# Design review: a nanobody against anti-lipopolysaccharide factor

Target, anti-lipopolysaccharide factor from decapod crustaceans: MMKAWVLMSVGVMIMMMVSPPDPCNAQGTEALITFIIDKLSGLWDHDEVSFMGHICRFSHSPSFYRWELYYKGKMWCPGWAPFSGNSKTKSRAGAIEHATRDFVKKALENKLITEEEASAWVSN

Starting nanobody: QWQLVESGGGLVQAGGSLRLSCTASGFTVGDHVTGWYRQTAGNEREWVAFINTLGKTQYADSVKGRFTISRDNAKNTVYLQMNSLKPEDTAVYYCATEDYDNPDSTDYWGYWGQGTPVTVSS

The two are predicted to dock like this:
Amino acid sequence: MMKAWVLMSVGVMIMMMVSPPDPCNAQGTEALITFIIDKLSGLWDHDEVSFMGHICRFSHSPSFYRWELYYKGKMWCPGWAPFSGNSKTKSRAGAIEHATRDFVKKALENKLITEEEASAWVSN
Amino acid sequence: QWQLVESGGGLVQAGGSLRLSCTASGFTVGDHVTGWYRQTAGNEREWVAFINTLGKTQYADSVKGRFTISRDNAKNTVYLQMNSLKPEDTAVYYCATEDYDNPDSTDYWGYWGQGTPVTVSS
């Protein structure tokens, strides 16, 4: 479902949800991931980005299924991460965003990065 | 051409140890992420461990504390030291390395060895 992404363009989420109550759970992690995605979105140079000191890449391939165009996205960081972030979306911008989010979630889940390290990176 | 060859598998009693080797040819193993997987008959391959180019390692929960992945760049070889083996560790063990040229792959790993069978008897 795409409800959360429809709301991404509304600044209310950034202003209100990140503010003072301090629930340190999955919502805090999701907010951190969103900040990482926002920072990365401004750092891509064509199909490459430096993420936490590692060169990462993005690739997409269009896929045509049942008369609809989809974009399959992949983000990977050669030599660093043993996985890729993957996506299948209706738009190219969505493909990049969702693949990046999938990669960052895997990196946190597999302890390739810590929340502390990622928070510090976002603040630079 | 890039090749990975596993060795060191065999039959061992529960509680025993084995060291698997994954020797690369055609490329430098230390320039790529290397992982170990295992597979039992009729099941999908299960991730076991990885080592990246910086020496960072991670392990599946089922093997943490018992298995250690390491790399010897002079021998172009990645090892899996398996201690305190259990019958449920019985599988064919595969090593794999990353491939940058396959962005649409359903599998991150582009190169696989032939596998080395490990049997742990009770």

The site centred on the target loop from C77 to S84, flanked by strand residues such as K74 and W76 and by the N110 to L112 segment. All three nanobody CDRs contacted that loop. Numbering is sequential along each chain and follows no antibody scheme. All structures and binding outcomes here are predictions, with no experimental measurements behind them.

## Round 1: K56->Y/Y100->V

In CDR2, K56 hydrogen-bonded to the target's K111 backbone and lay against L112, while Y100 in CDR3 rested on target P78. The variant was predicted to bind more tightly and became the baseline. Both new residues kept the same contacts, leaving the gain unexplained and attributable to neither change alone.

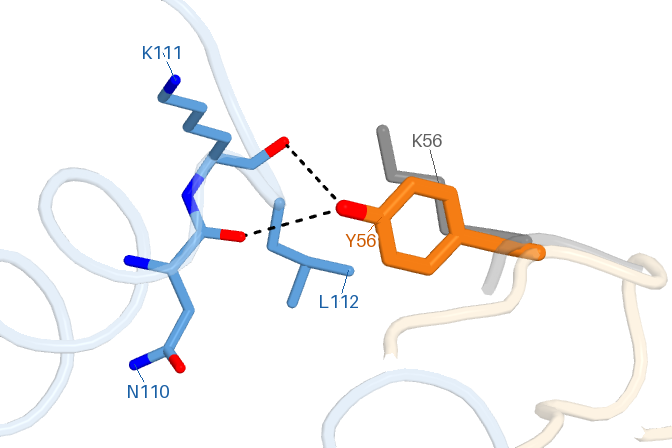
K56->Y beside target N110, K111 and L112, with the old side chain gray, the new one orange and target residues blue. These views use one predicted model apiece and draw its polar contacts as dashes; the text goes by what most predictions agree on, which may be fewer bonds.

## Round 2: F50->Y/D104->N

F50 in CDR2 sat against target P82, and D104 in CDR3 grazed target S59 and S61. Predicted binding was about the same, so the baseline stood. The contacts persisted, suggesting that either aromatic ring could cover the proline and that the charge at 104 mattered little.

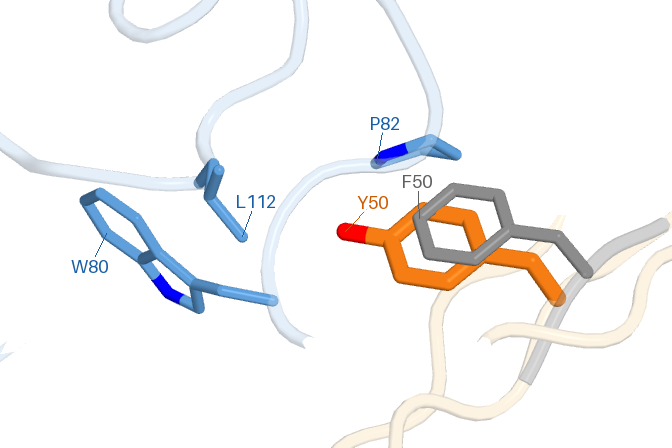
F50->Y with target W80, P82 and L112.

## Round 3: T53->M

T53 in CDR2 lay against target G79, hydrogen-bonding to its backbone through both main chain and side chain. With methionine, the nanobody was predicted to bind more tightly, and the change was kept. M53 retained the packing and the main-chain bond. The hydroxyl was apparently dispensable, and a longer nonpolar side chain may have covered the glycine better.

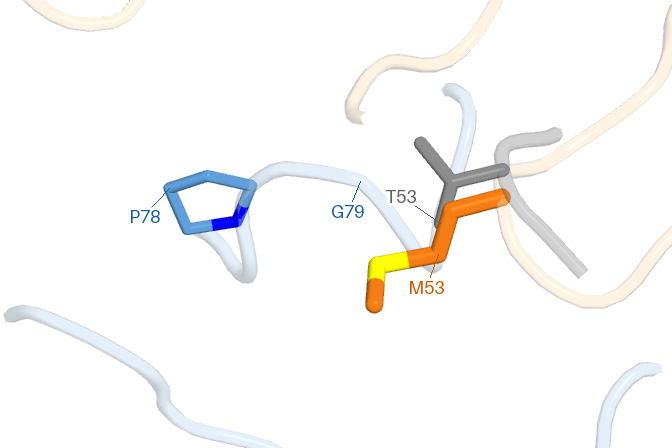
T53->M near target P78 and G79.

## Round 4: Y108->F

Y108 in CDR3 covered target A81, P82 and F83 and hydrogen-bonded to the A81 backbone. Removing its hydroxyl left predicted binding essentially unchanged, and tyrosine stayed. F108 lost the bond but touched the same residues, so that bond probably contributed little.

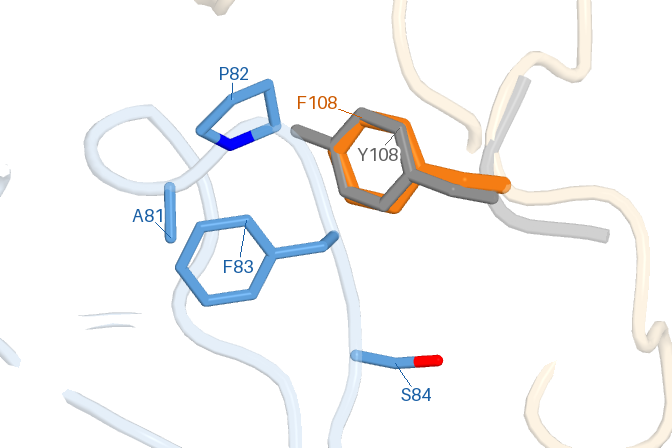
Y108->F alongside target A81 to S84.

## Round 5: Q58->S/E98->S

Q58 in CDR2 hydrogen-bonded to the target's N110 backbone. E98 in CDR3 lay against target P78 and bonded to the G79 backbone. The double serine was predicted to bind far more weakly and was dropped. It could not be placed reliably on the target. Serine may have been too short to preserve these bonds, though the two effects were not separated.

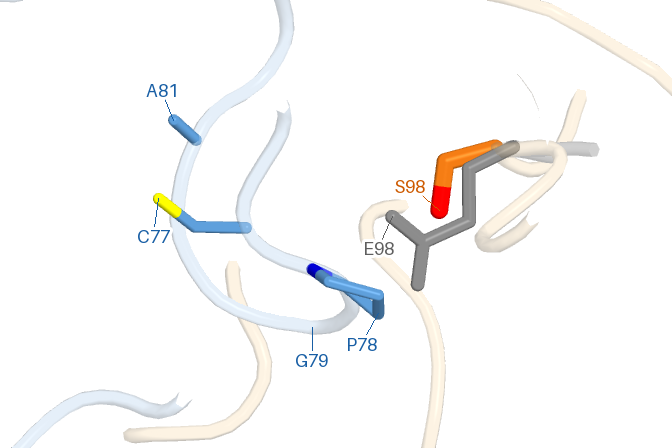
E98->S laid onto the baseline pose, with target C77, P78, G79 and A81.

## Round 6: V33->T

V33 in CDR1 nestled against target G79, W80 and P82. Threonine, though similar in shape, was predicted to bind far more weakly, so valine remained. T33 gained a hydrogen bond to the G79 backbone but kept its packing only with P82. This spot appeared to favor nonpolar contact over an extra polar bond.

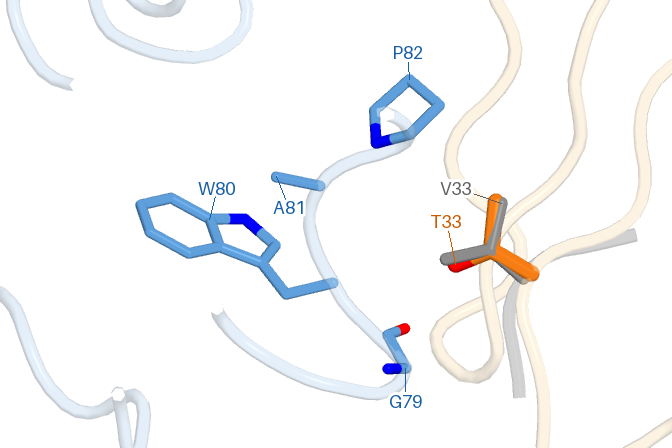
V33->T facing target G79 to P82.

## Round 7: H32->S

H32 in CDR1 only brushed target G79. The serine variant was predicted to bind more weakly and was set aside. S32 made the same glancing contact, so the interface offered no explanation. Histidine might have helped to shape CDR1.

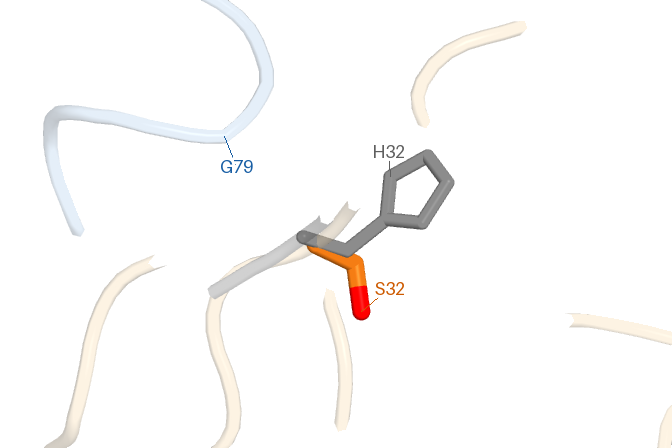
H32->S near target G79.

## Round 8: F50->G/Y56->I

F50 covered target P82, while Y56 touched target L112 and bonded to the K111 backbone. Predicted binding became far weaker, and neither change was kept. No dependable binding arrangement emerged. Glycine removed the ring at 50 and may have loosened the backbone, although isoleucine could have shared the blame.

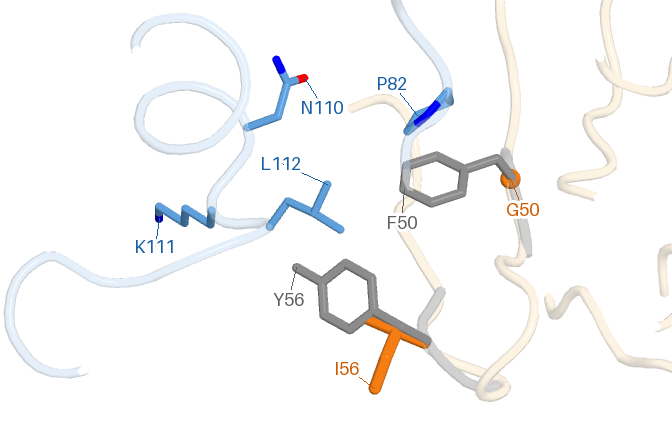
F50->G/Y56->I overlaid on the baseline pose, with target P82 and N110 to L112.

## Round 9: E98->K/W109->M

In CDR3, E98 engaged target P78 and G79, and W109 leaned on target P82. This pair was predicted to bind far more weakly and was discarded. Its position on the target was uncertain. Reversing the charge at 98, removing the broad indole at 109, or both could have been responsible.

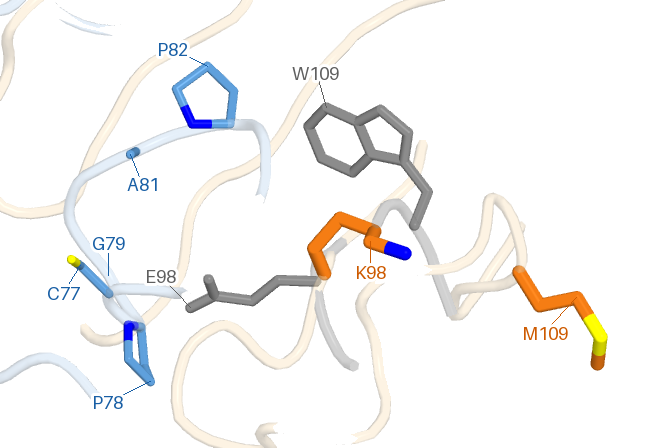
E98->K/W109->M superimposed on the baseline pose, with target P78, G79 and P82.

## Round 10: E98->Q

Here E98, with its contacts to target P78 and the G79 backbone, was changed alone. The nanobody was predicted to bind far more weakly, and glutamate was retained. The complex could not be modelled with confidence. Since glutamine has nearly the same reach, the carboxylate itself probably mattered, perhaps as a stronger acceptor for a backbone NH.

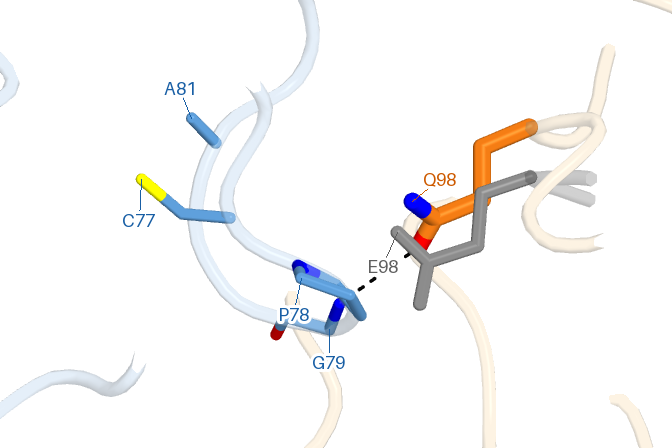
E98->Q beside target C77, P78, G79 and A81.

## Round 11: V33->L/P103->Q

V33 touched target G79, W80 and P82. P103 in CDR3 rested on target W76 and bonded through its backbone to target S59. Binding was predicted to be far weaker, leaving the baseline in place. Yet those contacts survived, with L33 also reaching target A81 and Q103 settling against S59. Crowding at 33 or lost rigidity at 103 was plausible, but the contacts showed neither.

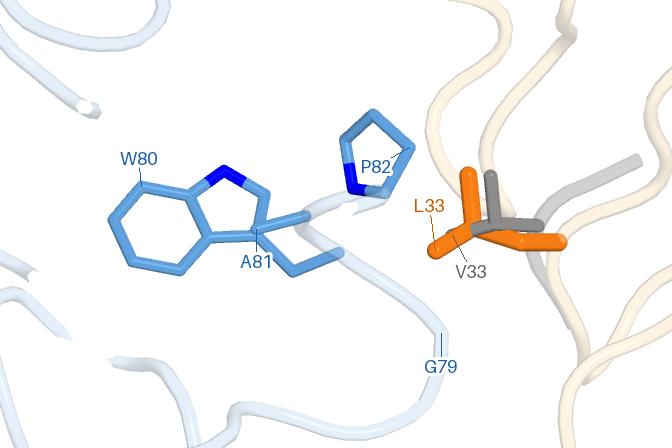
V33->L with target G79 to P82.

## Round 12: Y56->T/V100->P

Y56 contacted target K111 and L112, and V100 sat on target P78. The variant was predicted to bind far more tightly and became the baseline.

T56 made no lasting target contact, whereas P100 kept P78 and added a backbone hydrogen bond to target W76. Further along CDR3, P103 traded its backbone bond to target S59 for one to target K74, which it also lay against. N102 now bonded to K74 through its side chain instead of its backbone, and S105 lost its backbone bond to K74. Proline may have held CDR3 in a shape suited to the target strand, although neither change was tested alone.

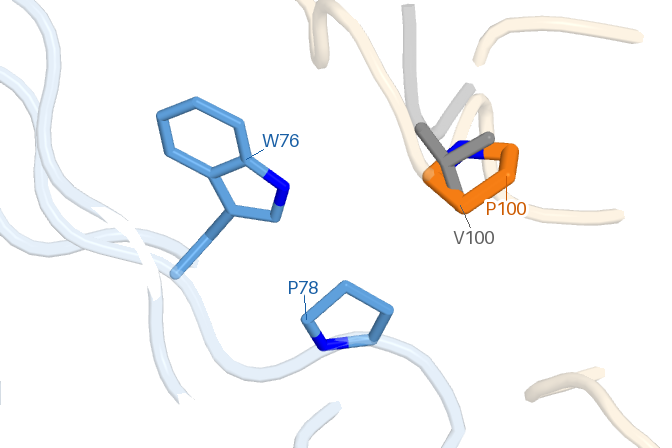
V100->P next to target W76 and P78.

## Round 13: V33->A/S105->Y

V33 still met target G79, W80 and P82, while the backbone of S105 in CDR3 bonded to target N86. The pair was predicted to bind more weakly and was not adopted. A33 merely skimmed target G79 and A81. Y105 kept the N86 bond, lay against target K72 and N86 and bonded to the S87 backbone, while binder Y108 reached target W76. Lost packing at 33 probably outweighed these additions.

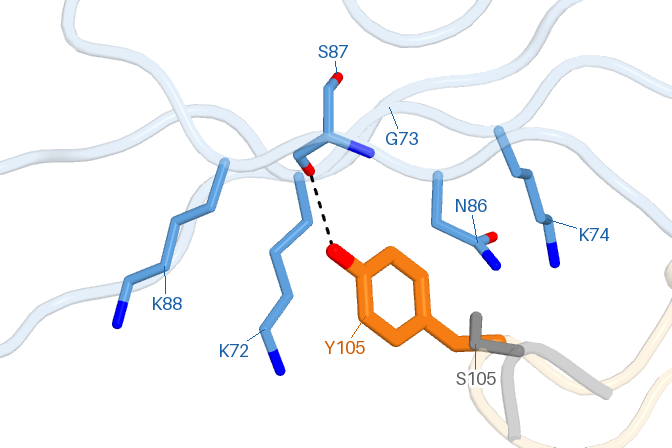
S105->Y among target K72 to K74 and N86 to K88.

## Round 14: P103->I

P103 lay against target K74 and W76, with a backbone bond to K74. Isoleucine gave far weaker predicted binding, so proline stayed. No reliable placement was found. The proline ring probably supplied a CDR3 bend or a compact fit that nonpolar bulk could not replace.

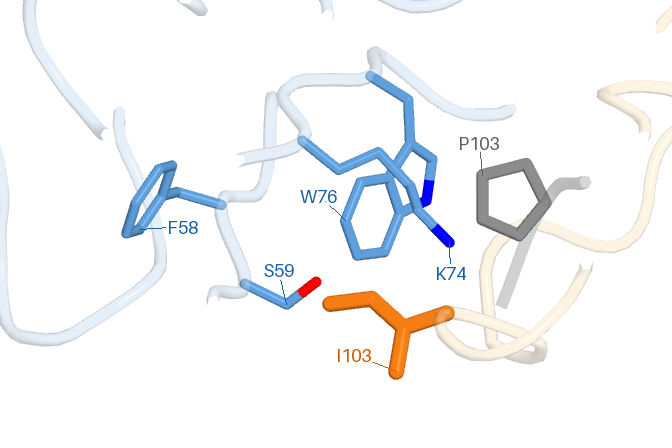
P103->I laid onto the baseline pose, with target F58, S59, K74 and W76.

## Round 15: N52->H/E98->M

N52 in CDR2 touched target W80 and bonded to its backbone, while E98 held target P78 and G79. The variant was predicted to bind far more weakly and was dropped. Its binding geometry remained unresolved. Losing the carboxylate could have sufficed, as in round 10, so this said little about histidine at 52.

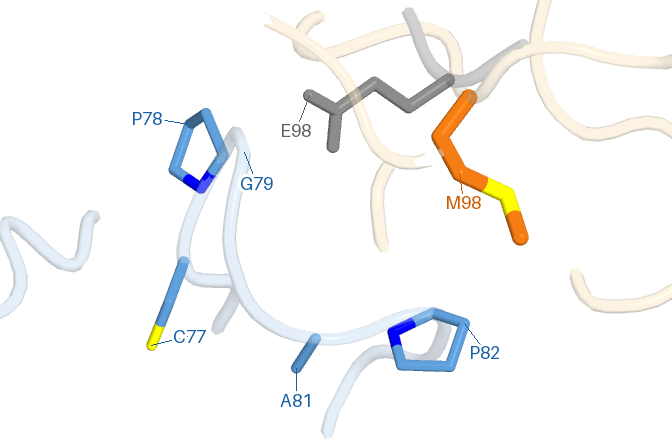
E98->M overlaid on the baseline pose, with target C77 to G79, A81 and P82.

## Round 16: F50->M

The F50 ring lay against target P82. With methionine there, the nanobody was predicted to bind far more weakly, and the baseline held. The model gave no trustworthy view of the new contacts. Together with the tolerated tyrosine in round 2, this suggested that P82 needed a flat aromatic face, a common partner for proline.

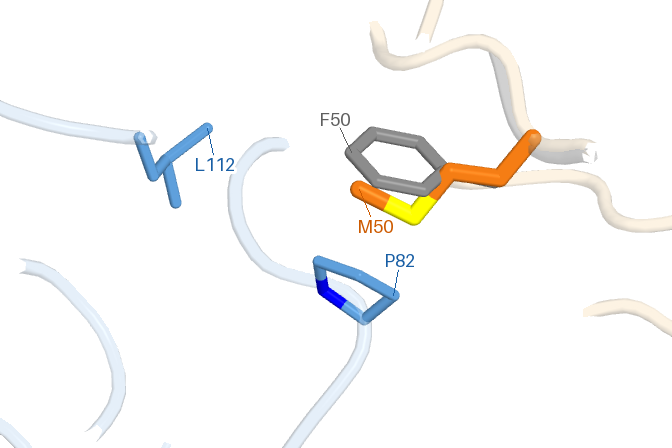
F50->M superimposed on the baseline pose, with target P82 and L112.

## Round 17: S105->F/Y108->P

S105 bonded to target N86, while Y108 spanned target P82 to S84 and bonded to the A81 backbone. Far weaker binding was predicted, and both changes were discarded. F105 lay along target K72 to K74 without the N86 bond, P108 touched only target F83, and binder V33 picked up target A81. Proline may have distorted CDR3 while uncovering P82, but its effect was not isolated.

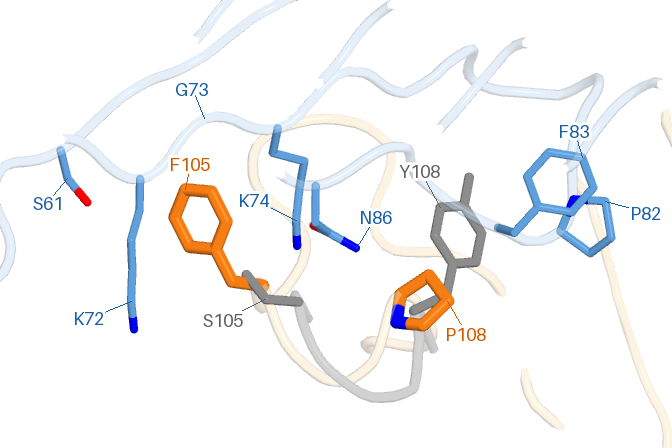
S105->F/Y108->P with target K72 to K74, P82, F83 and N86.

## Round 18: Y108->V

Y108, contacting target A81 to S84, was next changed alone. Valine was predicted to bind about as tightly, and the baseline was retained. V108 still covered target P82 and F83, and binder V33 gained target A81. Target K74 exchanged its contacts with binder P103 and the N102 side chain for bonds to the N102 and S105 backbones. Modest nonpolar coverage apparently sufficed at 108.

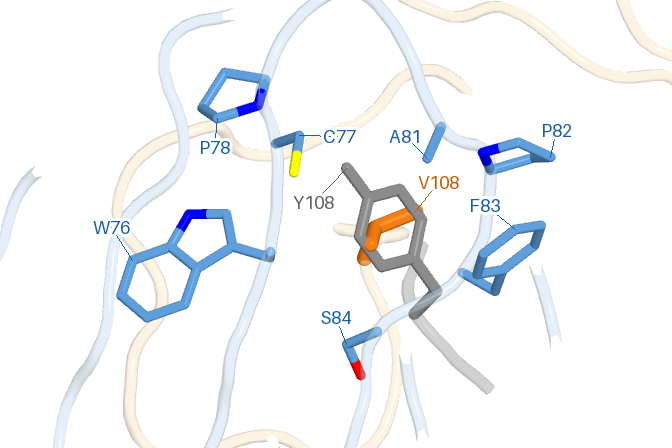
Y108->V near target W76 to P78 and A81 to S84.

## The final design

The best design in the series: QWQLVESGGGLVQAGGSLRLSCTASGFTVGDHVTGWYRQTAGNEREWVAFINMLGTTQYADSVKGRFTISRDNAKNTVYLQMNSLKPEDTAVYYCATEDPDNPDSTDYWGYWGQGTPVTVSS

It carried T53->M/K56->T/Y100->P relative to the start and was predicted to bind far more tightly. Its confidently modelled interface also included a salt bridge between binder D101 and target R57.

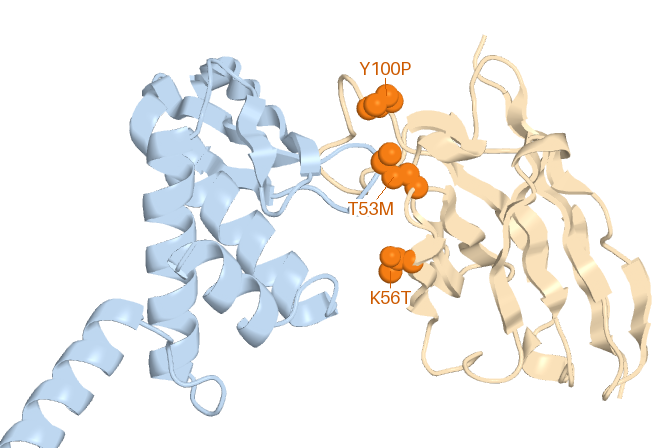
The final complex, with the target pale blue, the nanobody pale orange and side chains differing from the start as orange spheres.

## What this target wants from a binder

The predictions favored a close fit around target P78 to P82, supplied by a carboxylate at binder position 98, an aromatic ring at 50, valine at 33 and methionine at 53. Along target K74 and W76, they favored proline at binder 103 and, in combination with T56, proline at 100. Histidine was preferred to serine at 32. Binder N52, Q58 and W109 also made contacts, but their individual importance remained untested.

Position 108 accepted tyrosine, phenylalanine or valine, and 56 needed no steady contact. The predictions argued against replacing E98, removing the ring at 50 or 103, or making 33 polar. Paired changes also cautioned against resizing 33 or placing proline at 108. Extra contacts alone did not ensure tighter predicted binding.